The target is an NAD(P)-binding protein from Leotiomycetes.

Target sequence, possibly a single domain of the protein: MASRKLILTISASLHLAGHPISSILSKQWSLAPPELSSRFENIGYQVDPTDPNTVSGLRKVIKERQWDGIIFGWCIRGHVEFTELFEKLVQVAFKELIKNRNGRVEGNEVKVMFCEGPGGLVKAVARNFPGGL

Starting nanobody, numbered sequentially along the chain: QVQLQESGGGSVQAGGSLTLSCAASGYPFSHLTLGWFRQAPGKENEGVAAIGSLESYTTYADSVKGRFTISRDNAKDTVYLRMNSLKPEDTAIYYCASMFGLPLDEEFAAYWGQGTQVTVSS

Backbone model:
Amino acid sequence: MASRKLILTISASLHLAGHPISSILSKQWSLAPPELSSRFENIGYQVDPTDPNTVSGLRKVIKERQWDGIIFGWCIRGHVEFTELFEKLVQVAFKELIKNRNGRVEGNEVKVMFCEGPGGLVKAVARNFPGGL
Amino acid sequence: QVQLQESGGGSVQAGGSLTLSCAASGYPFSHLTLGWFRQAPGKENEGVAAIGSLESYTTYADSVKGRFTISRDNAKDTVYLRMNSLKPEDTAIYYCASMFGLPLDEEFAAYWGQGTQVTVSS
Repeated sequence: MASRKLILTISASLHLAGHPISSILSKQWSLAPPELSSRFENIGYQVDPTDPNTVSGLRKVIKERQWDGIIFGWCIRGHVEFTELFEKLVQVAFKELIKNRNGRVEGNEVKVMFCEGPGGLVKAVARNFPGGL
Repeated sequence: QVQLQESGGGSVQAGGSLTLSCAASGYPFSHLTLGWFRQAPGKENEGVAAIGSLESYTTYADSVKGRFTISRDNAKDTVYLRMNSLKPEDTAIYYCASMFGLPLDEEFAAYWGQGTQVTVSS
């Protein structure tokens, strides 16, 4: 079986809407065509805006795996009150991705992605990883 | 699980006022972004207003600006929609929702209440 691409989705969905990101991901990918969903493993990082360690927690998660893509979810980007938190999350993610590029094969760079809402998660992945039917 | 219960609906004459309440349970209320949607007979669902965890961050549909006010009381785990200068076209079932953000699109609603009827007669 071909290796699956590993995608990290960063979201504050539990804190803001009471809805765990893992449940959103499970539902959205279950609606995707099997030929698409079989190519990806999409793991969520649950941002908690009230936790002073939430940014360092993201850094740890990024360092633990070789990610093929990162999605910044709408729950943080779409809330102006979290502008400074969003900036910190982006800075940490990019800093860790830059550190890890020395082991990357040419043409296999980490894709940084955004979605406009829950229904955009699969589409964001599809447009950044073309090649399936 | 977030659970939402609306109340305060009813019948009122045009030009009147009503205040809707939505009690939330099952998750720390002070964290939630909450909003109101409505569906009139024969019409699509419409976002009305939303309020972030910081009360200064609110959004209103153009059709209700200046007439409706969304507010929250974190001590009572309740969000309110104060509706003034009501018009017959405000007649709808009003739904409370927990939200992924402030945009008044149904896609941003996560959990829904059961709805409360508002009827505005001329």

All structures and binding effects here are computed predictions, not measurements.

What happens with Y27->A, in the binder's CDR1? The substitution is predicted to weaken binding relative to the parent, the best design so far. The tyrosine lies against target L14, H15 and G18 and hydrogen-bonds to the backbone of the first two. Alanine can supply neither ring nor hydroxyl, and the candidate has no reliable modelled position on the target.

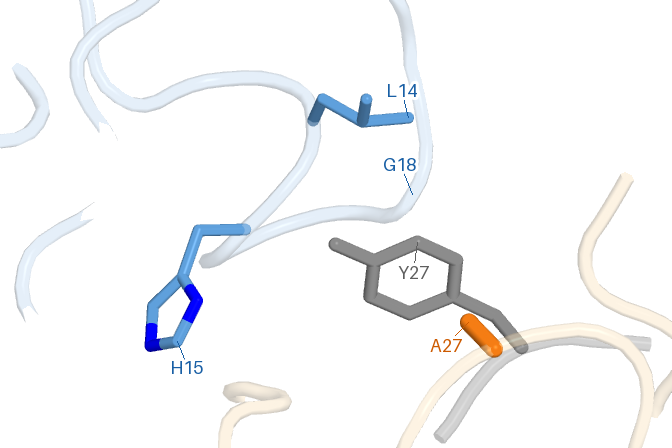
Binder Y27->A beside target L14, H15 and G18, with the old side chain gray, the new one orange and target residues blue. Only one of the repeated predictions is pictured each time, with dashes for its possible hydrogen bonds; only those that persist from model to model count as bonds in the text.

How does L32->Q, also in CDR1, fare? It scores below the parent. Leucine rests on target A17, a small nonpolar helix residue, while the glutamine candidate cannot be placed with confidence. A polar amide is probably a poor partner for that methyl group.

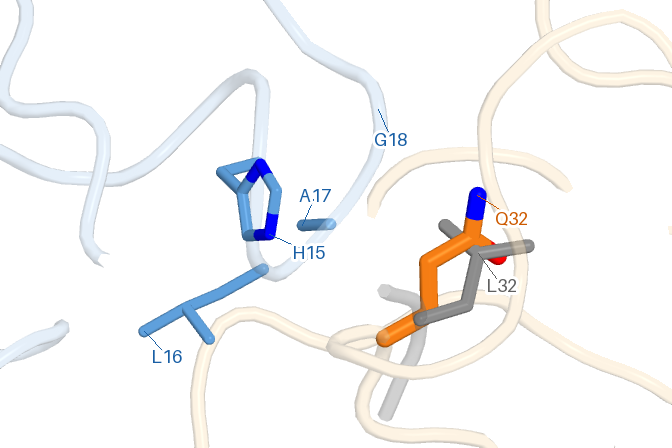
Binder L32->Q with target H15, L16, A17 and G18.

What does S98->M do in CDR3? It is expected to hurt. Serine touches target A17 and hydrogen-bonds to its backbone. Methionine removes the hydroxyl and adds length, either of which could explain why no dependable complex emerges.

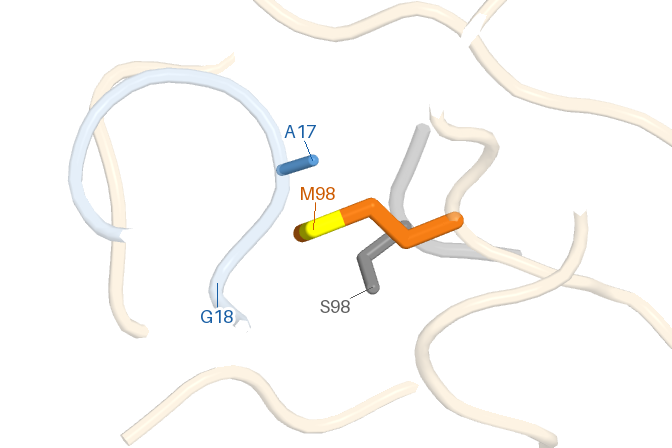
Binder S98->M near target A17 and G18.

Back in CDR1, what comes of L32->K? The calculation disfavors it and leaves the binding geometry uncertain. With both glutamine and lysine falling short of leucine, the spot beside target A17 appears to prefer a hydrophobic side chain.

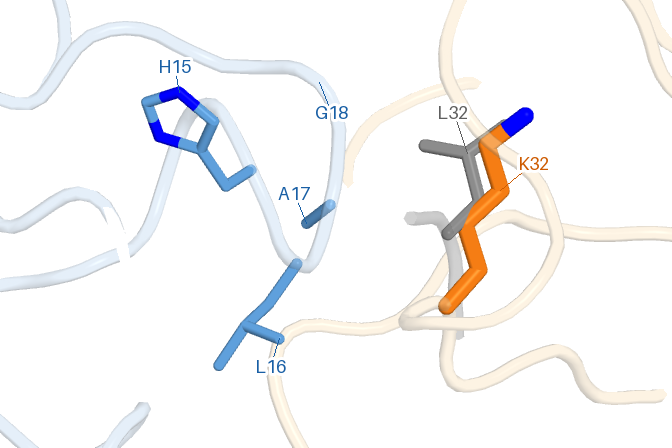
Binder L32->K with target H15, L16, A17 and G18.

How does CDR2 respond to S53->D? Predicted binding is about unchanged, so the parent stays. Serine only grazes target E81 and F82, and aspartate brings a negative charge near that of E81. Binder L54 loses its contact with E81, while the backbone of binder F100 gains a hydrogen bond to target H79, so the effects may cancel.

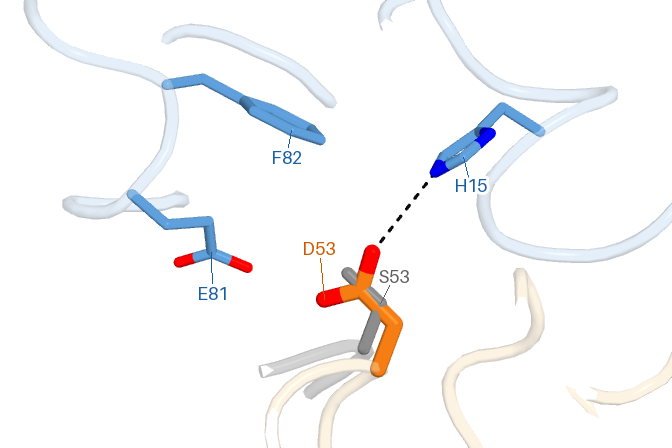
Binder S53->D among target H15, E81 and F82.

What about Y111->D, at the end of CDR3? This is a predicted loss. Tyrosine leans on H19 in a target loop, whereas the aspartate candidate finds no convincing placement. A short carboxylate probably cannot replace the broad surface that a ring offers histidine.

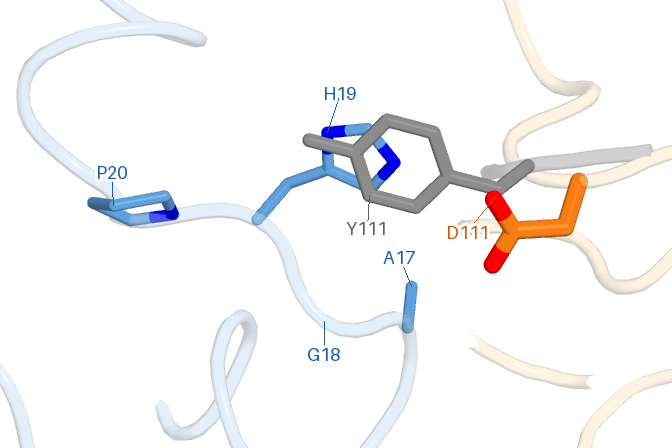
Binder Y111->D alongside target A17, G18, H19 and P20.

One position earlier, what is the effect of A110->W? It is predicted to weaken binding. Alanine also meets target H19, and with tryptophan the modelled complex becomes unreliable. The space may be too tight for so large a ring.

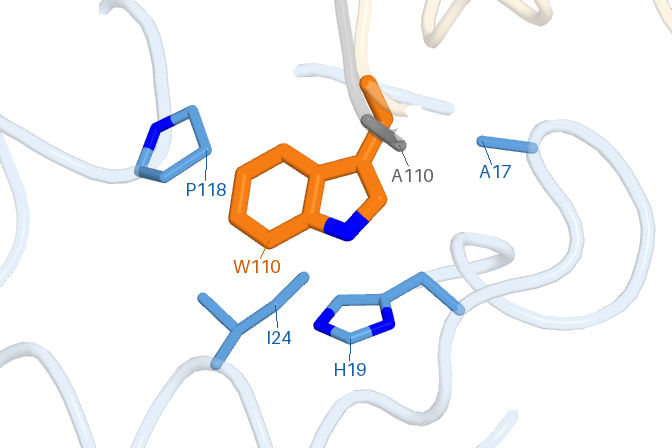
Binder A110->W with target A17, H19, I24 and P118.

How does S98->W compare with the parent? It scores below it, with no trustworthy arrangement on the target. Like methionine, tryptophan puts bulk where serine's small hydroxyl reaches the backbone of target A17, which suggests a close fit there.

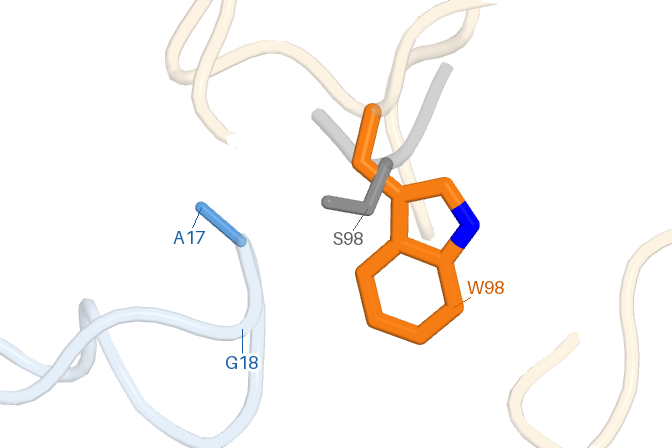
Binder S98->W near target A17 and G18.

What follows from L54->D in CDR2? The candidate scores about level with the parent and is not kept. Leucine contacts target E81, but aspartate has no consistent partner, and binder F108 picks up a contact with target G117. The leucine contact seems dispensable.

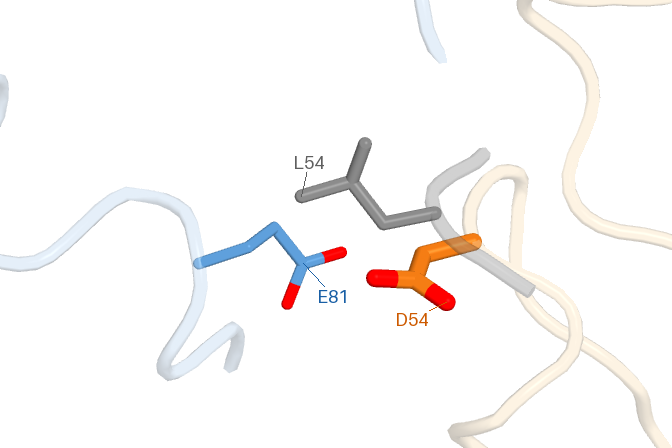
Binder L54->D beside target E81.

And how does S98->I turn out? It is disfavored by the calculation, which again gives no clear binding mode. Flexible, aromatic and branched replacements have now all scored below serine. Each is larger and lacks the hydroxyl that bonds to target A17, so crowding and loss of that bond cannot be told apart.

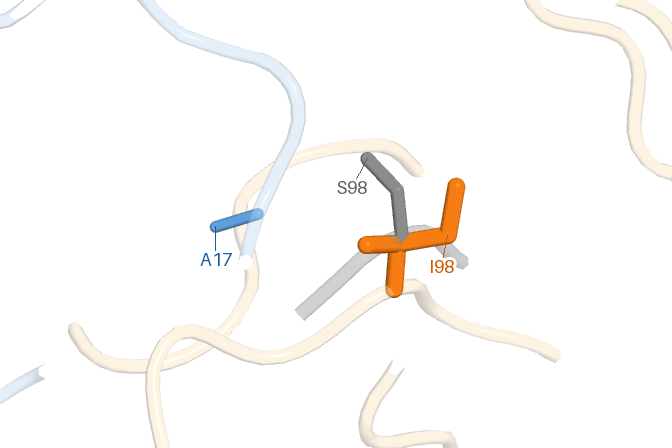
Binder S98->I beside target A17.

What happens with G101->R in CDR3? It is predicted to strengthen binding, and the candidate becomes the parent. Glycine merely brushes target H79, whereas arginine reaches target W74 and G78 and hydrogen-bonds to the backbone of target E116. Its long chain and flat, hydrogen-donating tip suit a patch of aromatic surface and exposed backbone. That apparently outweighs the nearby positive charge of target R77 and the loss of binder F108's contact with W74.

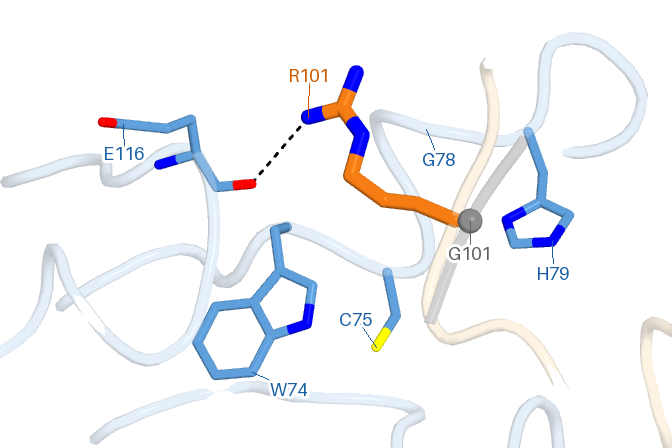
Binder G101->R among target W74, C75, G78, H79 and E116.

On this parent, what does H31->T do in CDR1? It brings a predicted gain and is carried forward. Here the binder's histidine sits against target H15 and T50. Threonine gives up T50 but stays on H15 and adds a hydrogen bond to its backbone. A short hydroxyl-bearing side chain seems well sized to reach the main chain of this helix.

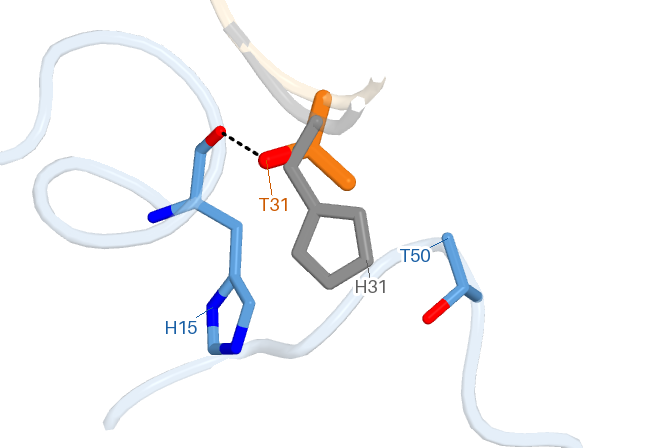
Binder H31->T with target H15 and T50.

How does F108->Y fare in CDR3? The prediction is essentially neutral, and phenylalanine stays. Both rings only skim target E116, so the added hydroxyl seems to find nothing useful to do.

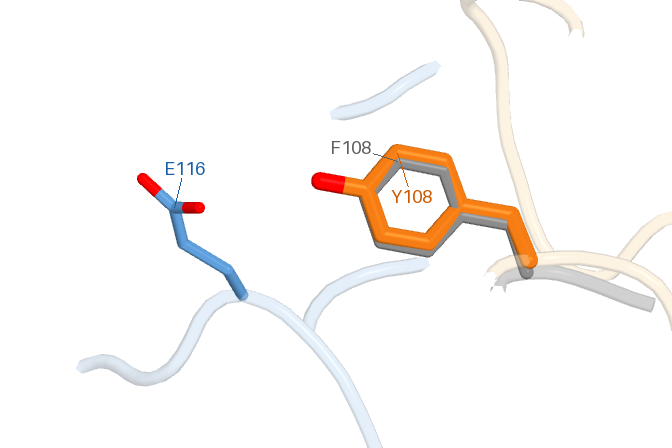
Binder F108->Y beside target E116.

What comes of M99->L in the same loop? It scores about the same as the parent, which is retained. Methionine and leucine each make only glancing contact with target L16 and A17, and exchanging one hydrophobic side chain for the other probably alters little at the interface.

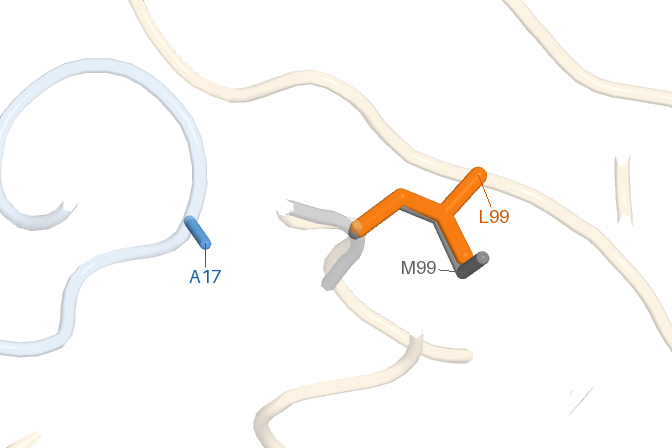
Binder M99->L near target A17.

What is the effect of P103->T, also in CDR3? It is favored by the calculation and joins the parent. Neither residue holds a lasting contact with the target, so direct contacts do not explain the result. However, binder L102 now settles against target H79, and binder R101 is no longer close to the like charge of target R77. Removing proline's backbone constraint may let the loop sit more comfortably.

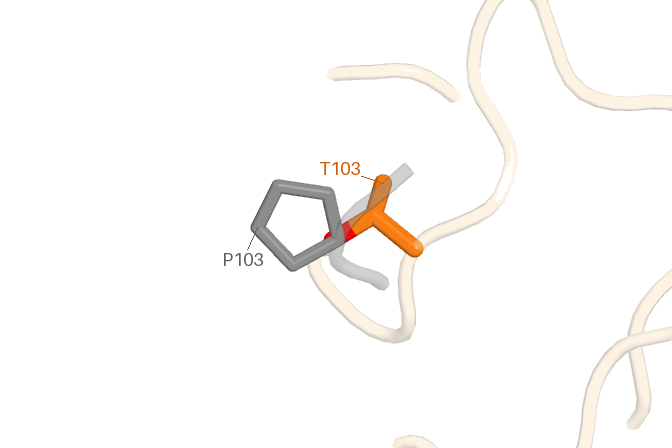
Binder P103->T, with no target residue close enough to be drawn.

Returning to CDR1, how does T31->R compare? It is expected to hurt, so threonine remains. Arginine still touches target H15 and forms a hydrogen bond to target T50, while binder S53 gains a contact with target F82. But the bond to the H15 backbone disappears. Histidine also lacks that bond, which suggests that it matters more than reaching T50.

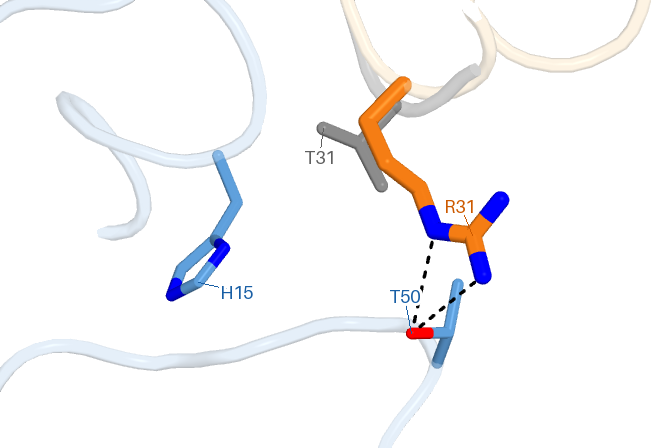
Binder T31->R with target H15 and T50.

The best design overall carries H31->T/G101->R/P103->T and scores far above the starting nanobody, with a confidently predicted interface.

Its sequence is: QVQLQESGGGSVQAGGSLTLSCAASGYPFSTLTLGWFRQAPGKENEGVAAIGSLESYTTYADSVKGRFTISRDNAKDTVYLRMNSLKPEDTAIYYCASMFRLTLDEEFAAYWGQGTQVTVSS

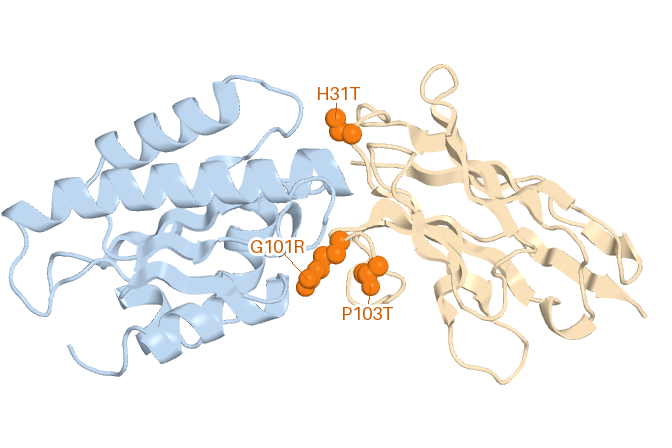
The whole final complex, with the target pale blue, the binder pale orange and the side chains of H31->T/G101->R/P103->T as orange spheres.

What, then, does this target want from a binder? Along target L14 to H19, the predictions favor a close fit and hydrogen bonds to the backbone. On the binder, that means tyrosine at 27, small hydroxyl side chains at 31 and 98, hydrophobic leucine at 32 against target A17, and an aromatic ring at 111 against target H19. Binder T33 bonds to target L16 and H79, binder Y57 covers target V80 and E81, and binder F100 nestles among largely nonpolar target residues including A17, I24, W74 and P118. These three are never varied, so their importance is inferred from contacts alone.

Around target W74, G78 and H79, the predictions favor the reach of arginine at binder 101, with threonine rather than proline at 103, which seems to help binder L102 meet the target loop. The substitutions tried at binder 53, 54, 99 and 108 make little predicted difference. The changes to avoid, by these calculations, are removing the binder's rings at 27 or 111, placing polar or charged side chains at 32, adding bulk at 98 or 110, and trading the backbone bond at 31 for a longer reach.